# Mutating an antibody Fv against an Isoptericola ATPase domain

The starting design is an antibody Fv that sits mainly on helices of its target, an ATP-binding region ATPase domain protein from Isoptericola.

Target sequence: MTLLEAAPPAELTEVEAWTVCGVDDVAHVRARLEDALAAAPGGRVLDAKARDRIILVASELATNAVRHGSQPVTLRLLGHGSTFVVDVVDHRPDAPPVVGTAGAGTGGFGLILAARAAKGLGWFRAQGAKHVWAQFA

Starting design: VH: QVQLQESGPGLVKPSETLSLTCAVSGYSISSDDSWGWIRQPPGKGLEWIGSIDDSGVTYYNPSLKSRVTISVDTSKNQFSLKLSSVTAADTAVYYCAGIDLDILEFLNWGQGTLVTVSS VL: QSVLTQPPSVSAAPGQKVTISCSGSSSLIRYGFVSWYQQLPGTAPKLLIYDDDERPSGIPDRFSGSKSGTSATLGITGLQTGDEADYYCGTSDGSGNYVFGGGTKLEIK

Predicted structure:
């Protein structure tokens, strides 16, 4: 499966962003993402399964960026209404993501799991960076 | 419709290589398809051996990892399992399966083939 | 070691309801995509439930899945003698390794 090269939907604003310095940092960022989802107005309509799926996908994308991208790595939560996008930014735009890349740290199903959990999954290049994103609701 | 069928020797001697092929019919396989191998020792539960994803990356059960090779031959519409250095503990029914890319689970299974490891 | 734990057996009478549990770590259950497989005697396994609670085409709605915390459950209502089988839960661990539960034998009295 090859990800579509496209920007995420327009009309989303950044709720919060976090720097991910290494694989150990992913767990700390997950906790902050969970808090941000609970605090966001659209986050109250998410049930626990939906929130866990956003956290799973964010963790997989961030781990992939840390292992196979270039620092700095940033996890961004974007939102509008009940729609959320997780956007992971790294600085290796010449290495497009592929499904089954070992960079997910999950033995090859990381992006497949992301595609399973998300409504949309894509990537794009901007200003010397690579963005890999997943849309929910 | 899509049918999977295991084939290979039913008897393998200790220390040799177990080699199985799964023939796919009713569907033309490609490098974008995902496949797996699962085994079941007699009277025991299911054990995942390994999988190959839609980008050709392989994943192996850590308890078997150094002994397992999974490959795909699209020209023969087949995929294969090799398990090296077998012992009696490798006696099992071996299943091939297709991983559905929408479901991400083992949806299509072969009927299974018993492989006995005995001197 | 990634482990999914199931009871070795359960039993019930025809027409009744039964549940089969599957427990494991948070990474396997809470954050996982839990599946259930039925293995009728002498046959290959058959997928009953995927994505915790979804049924593939052809699976009747008397089979259901759910999860809460670190436990997943397969429910079967309106039990029929043809439901006598082994049932396995399954999920991927965080490294992409697939893990099956030890299996549960369902006996219909």

All structures are computed, and each outcome reflects how a prediction model judges the interface, not a measurement. Binder residues are marked HC (heavy chain) or LC (light chain) and numbered sequentially along each chain.

The light chain makes most of the contacts. In CDR-L2, LC D51, D52 and D53 form salt bridges with a basic patch, target K49 and R53. In CDR-L1, LC R30 pairs with target E34 and D52, while LC F33 rests against target R53, L56, R116 and A117. From CDR-H3, HC L104 and E105 meet target R116.

## 1. LC G94N

LC G94, in CDR-L3, grazes target T106. With asparagine here the design ranks better and becomes the parent. The pose shifts, and LC N94 only brushes target G108, so the gain may come from a changed loop shape.

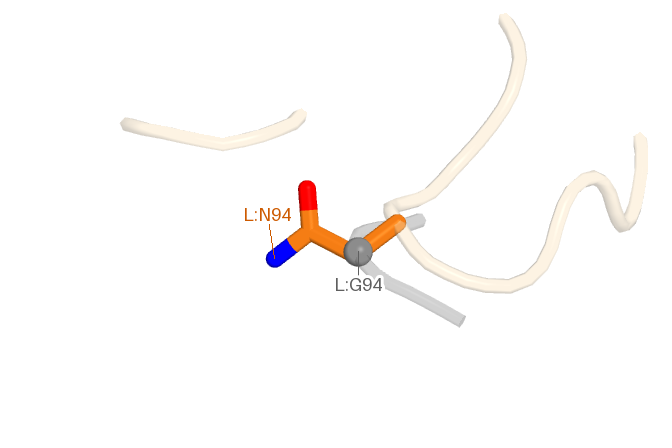
LC G94N, with no target residue near enough to draw; close-ups show old side chains in gray, new ones in orange and target residues in blue. Here and below, any dashes link polar atoms that lie close in one sampled model; some don't hold up in repeat predictions, and the text doesn't count them.

## 2. HC D53N, HC G56E, HC L104F and LC D51N

In CDR-H2, HC D53 lies against target T106, while HC G56 has no steady partner. HC L104 touches target A102, G103 and R116 and shares a backbone hydrogen bond with target A104. LC D51 forms a salt bridge with target R53.

Computed binding goes up, and all four mutations are carried forward. In the shifted pose, HC F104 lies against target R116 and hydrogen-bonds to it through its backbone. LC N51 hydrogen-bonds to target R53 and keeps its backbone bond to target K49. Neither mutated CDR-H2 residue makes steady contact. An aromatic ring plausibly suits arginine, but no single mutation can take the credit.

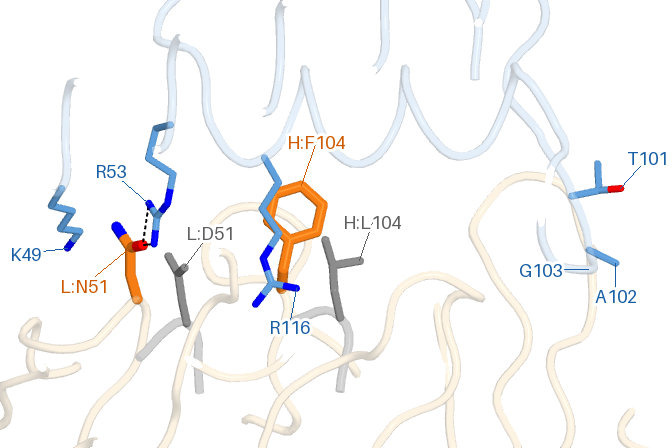
HC L104F and LC D51N with target K49, R53, T101, A102, G103 and R116.

## 3. LC F33L

The parent's LC F33 nestles among target R53, L113, R116 and A117. Leucine ranks far worse and is dropped. The model cannot place this design reliably; the smaller side chain probably fails to span the two helices as the ring does.

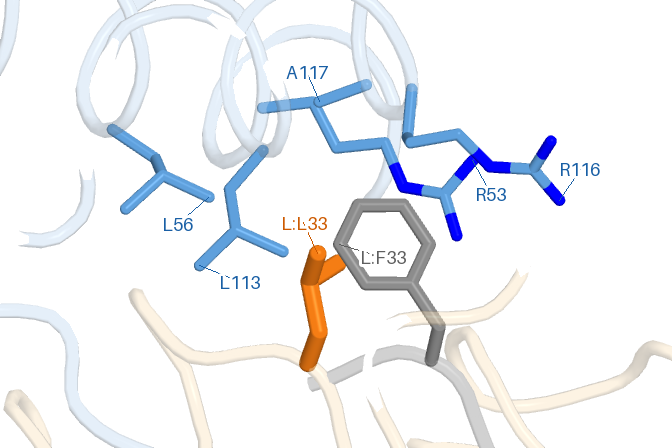
LC F33L with target R53, L56, L113, R116 and A117.

## 4. LC S95D

LC S95, in CDR-L3, just reaches target F109. Computed binding is essentially unchanged with aspartate, and the parent stays. The new side chain finds no lasting partner, which may explain the indifference.

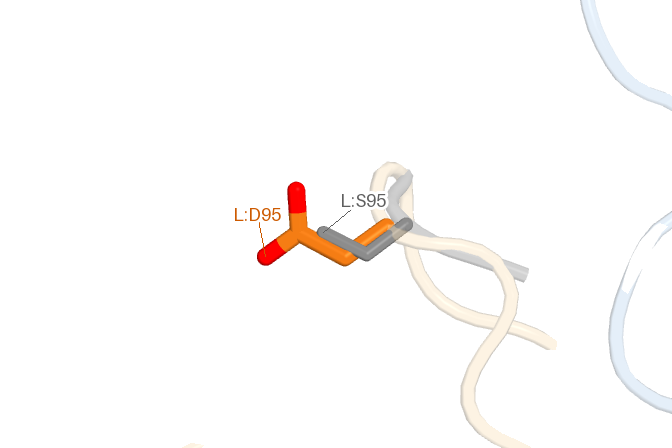
LC S95D, with the old binder laid onto the new pose and no target residue near enough to draw.

## 5. LC N51T

LC N51 hydrogen-bonds to target R53 and, through its backbone, to target K49. Threonine is expected to reduce affinity sharply and is not kept. No dependable pose emerges. A shorter, branched side chain may miss the arginine or distort the CDR-L2 turn.

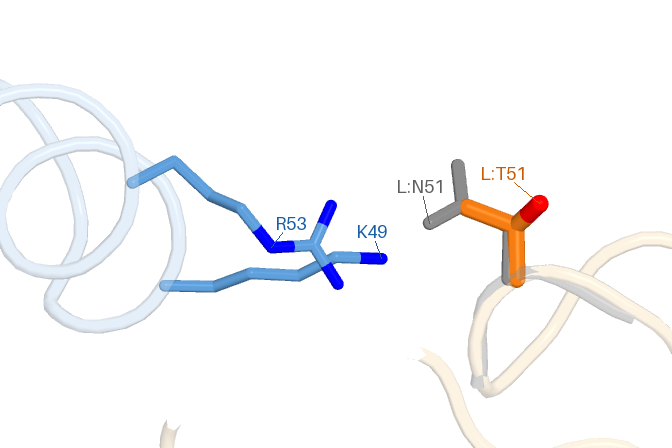
LC N51T laid onto the parent's pose, beside target K49 and R53.

## 6. LC D53Y

LC D53 forms a salt bridge with target K49. The tyrosine design underperforms badly in silico, so aspartate stays. Its placement is uncertain, but the likely cost is a lost charge pair, perhaps compounded by bulk.

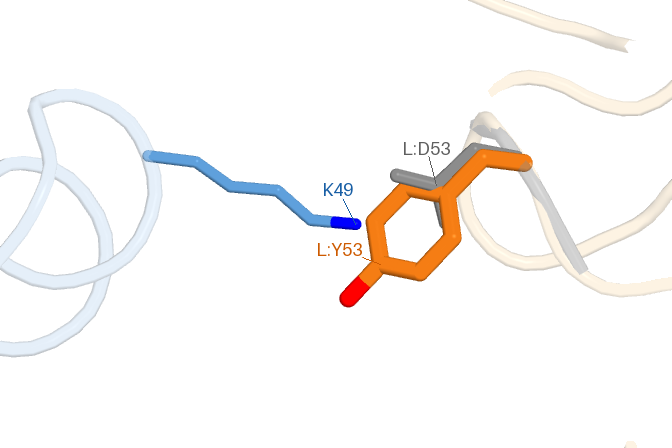
LC D53Y laid onto the parent's pose, beside target K49.

## 7. LC F33P

Proline replaces the ring that contacts target R53, L113, R116 and A117. By the model, this design is far less likely to bind, and it is discarded. It has no convincing pose. Proline presumably gives up the broad packing surface and may also strain CDR-L1.

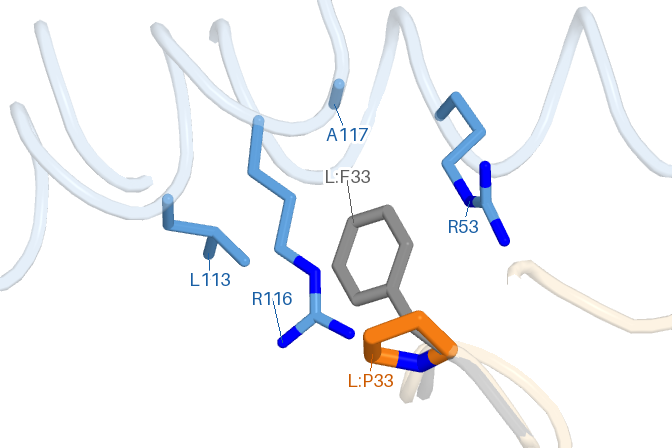
LC F33P laid onto the parent's pose, with target R53, L113, R116 and A117.

## 8. LC Y98V

LC Y98, in CDR-L3, has no consistent contact with the target. The valine design outperforms the parent in silico and replaces it. Valine makes no steady contact either, but the pose shifts and LC F33 regains its contact with target L56. The effect seems indirect, with the smaller residue perhaps letting the Fv settle differently.

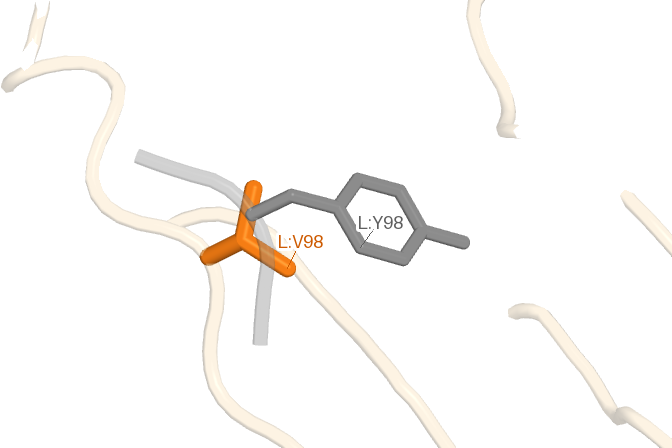
LC Y98V, with no target residue near enough to draw.

## 9. HC F104K

HC F104 leans on target R116. With lysine, computed binding goes down steeply, and phenylalanine is retained. HC K104 still lies against that arginine and makes a backbone hydrogen bond to it, but LC F33 loses target L56. Putting two positive charges together probably unsettles the interface.

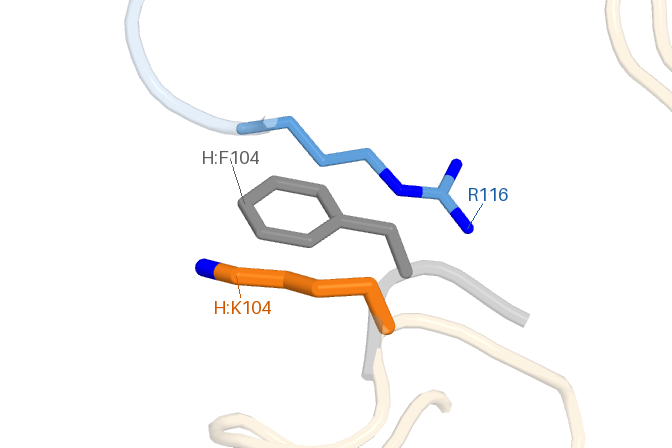
HC F104K with target R116.

## 10. HC V57F, HC Y59N, HC F104L and LC F33E

HC V57, Y59 and F104 contact target T101, F109 and R116, respectively, and LC F33 covers target R53, L56, R116 and A117. The combination ranks far worse and is set aside. The model finds no reliable arrangement. Given the other substitutions at LC F33, losing that ring is a reasonable suspect, though the four effects cannot be separated.

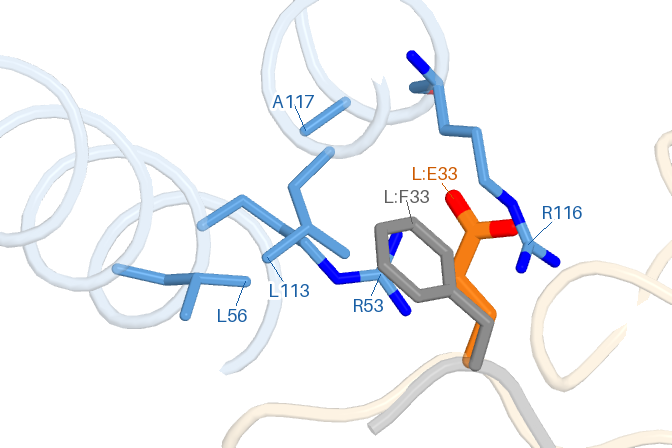
LC F33E laid onto the parent's pose, with target R53, L56, L113, R116 and A117.

## 11. LC S95D

This mutation recurs in the current parent, where LC S95 rests on target A104. The design ranks about level and is not adopted. LC D95 now touches target G105 and hydrogen-bonds to the backbone of target G107. That bond may only repay the cost of stripping water from the carboxylate.

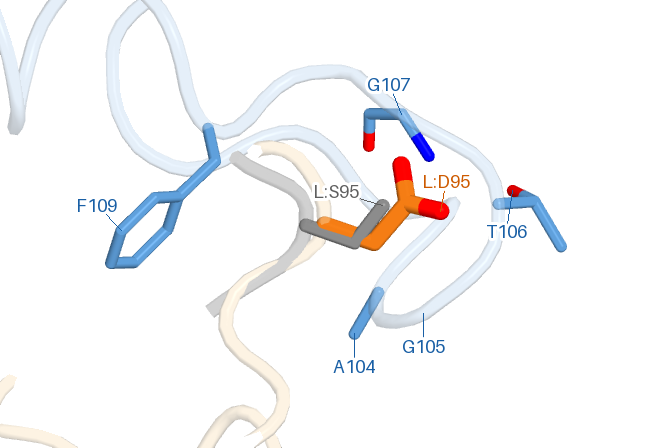
LC S95D with target A104, G105, T106, G107 and F109.

## 12. HC S55N

HC S55, in CDR-H2, skims target M1 and G100. Predicted affinity hardly moves with asparagine, so serine remains. HC N55 makes only a glancing contact with target M1, suggesting a peripheral position.

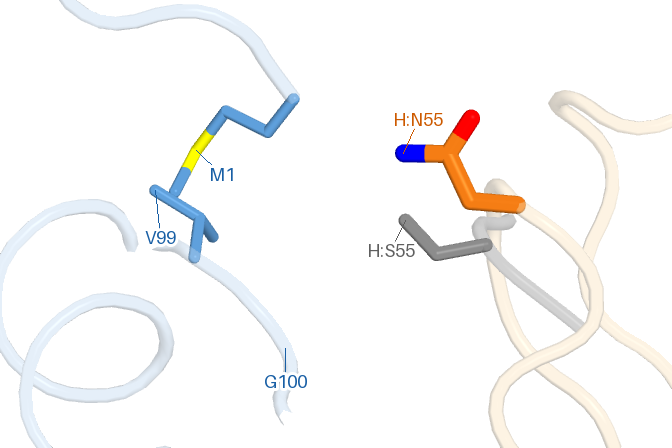
HC S55N with target M1, V99 and G100.

## 13. LC D52Q

LC D52 sits against target K49 and forms a salt bridge with target R53. Glutamine brings a large fall in computed binding and is rejected. The pose is unresolved, but a neutral amide is probably a poor substitute for a carboxylate between two basic residues.

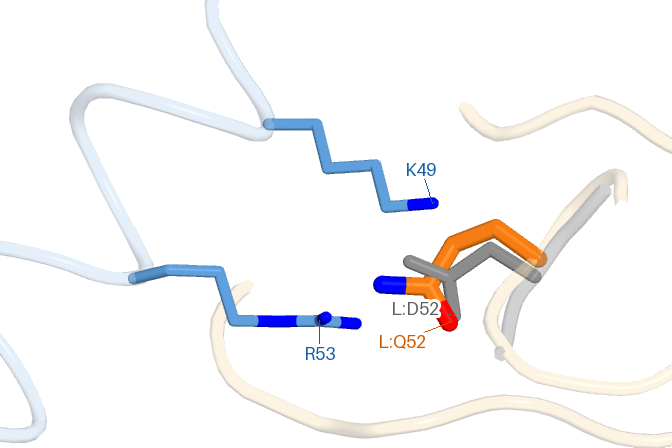
LC D52Q laid onto the parent's pose, beside target K49 and R53.

## 14. LC R30E

LC R30 lies against target D52 in a salt bridge. Reversing its charge is expected to reduce affinity greatly, and the parent stands. The model gives no trustworthy placement, plausibly because glutamate would face an acidic patch, target D52 and E34.

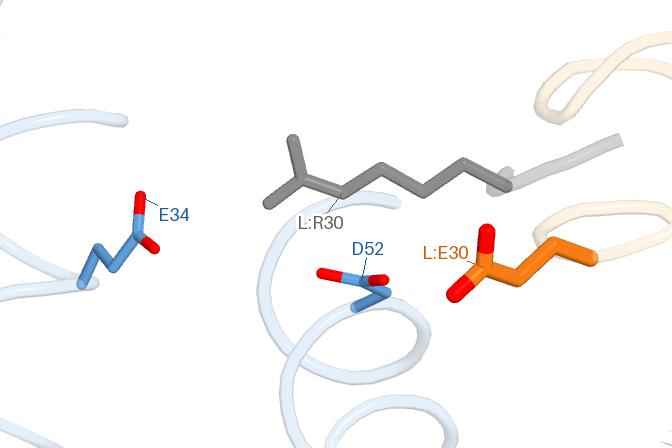
LC R30E with target E34 and D52.

## 15. HC N53Q, HC D54L, HC S55A and HC F104L

Between them, HC N53, D54 and S55 lightly touch target M1, G100 and I112, while HC F104 contacts target R116. This design is much less likely to bind, by the model, and goes no further. Without a settled pose, the cause is unclear: it could be the lost ring, a reshaped CDR-H2 or both.

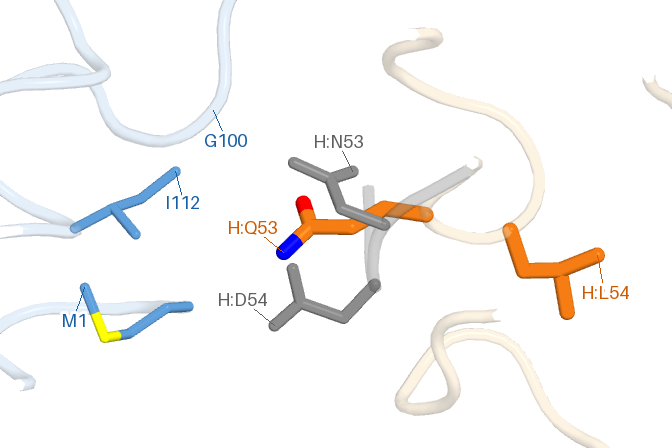
HC N53Q and D54L laid onto the parent's pose, with target M1, G100 and I112.

## 16. HC D54S

HC D54 has only a faint contact with target M1. Serine performs about the same in silico, leaving the parent in place. HC S54 holds no steady contact, so the original one probably contributes little.

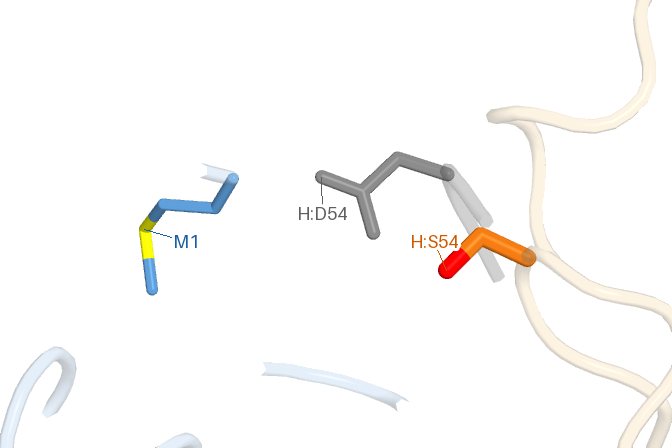
HC D54S with target M1.

## The final design and what the target wants

Design 8 is the best overall, carrying HC D53N, G56E and L104F with LC D51N, G94N and Y98V. It ranks far better than the start, and the model is moderately confident in its interface.

Final design: VH: QVQLQESGPGLVKPSETLSLTCAVSGYSISSDDSWGWIRQPPGKGLEWIGSINDSEVTYYNPSLKSRVTISVDTSKNQFSLKLSSVTAADTAVYYCAGIDLDIFEFLNWGQGTLVTVSS VL: QSVLTQPPSVSAAPGQKVTISCSGSSSLIRYGFVSWYQQLPGTAPKLLIYNDDERPSGIPDRFSGSKSGTSATLGITGLQTGDEADYYCGTSDNSGNVVFGGGTKLEIK

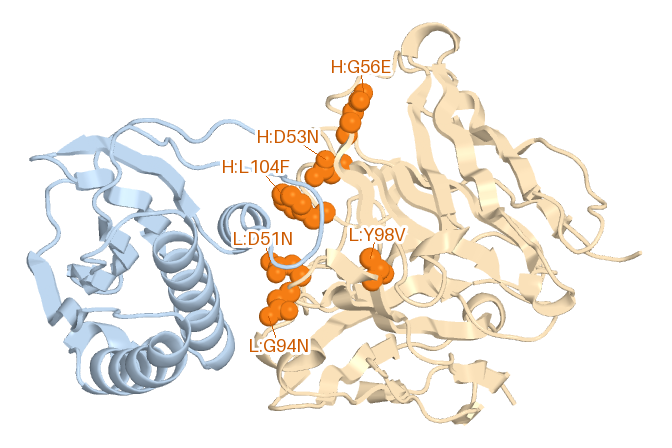
The final complex, with the target pale blue, the binder pale orange and side chains that differ from the start as orange spheres.

The predictions favor a light chain that matches the target's charges around an aromatic anchor. That means phenylalanine at LC 33, spanning target R53, L56, R116 and A117, and arginine at LC 30, facing target D52. Target K49 and R53 are best met by aspartates at LC 52 and 53, with asparagine at LC 51 supplying hydrogen bonds. On the heavy chain, the favored design meets target R116 with a ring at HC 104 and an acid at HC 105, although the latter is never varied.

The substitutions tried singly at HC 54, HC 55 and LC 95 make little predicted difference. LC N94 and V98 are favored despite scant contact, perhaps because they adjust how the Fv sits. By the model, the things to avoid are removing the LC 33 ring, neutralizing LC 52 or 53, threonine at LC 51, an acid at LC 30 and a positive charge at HC 104.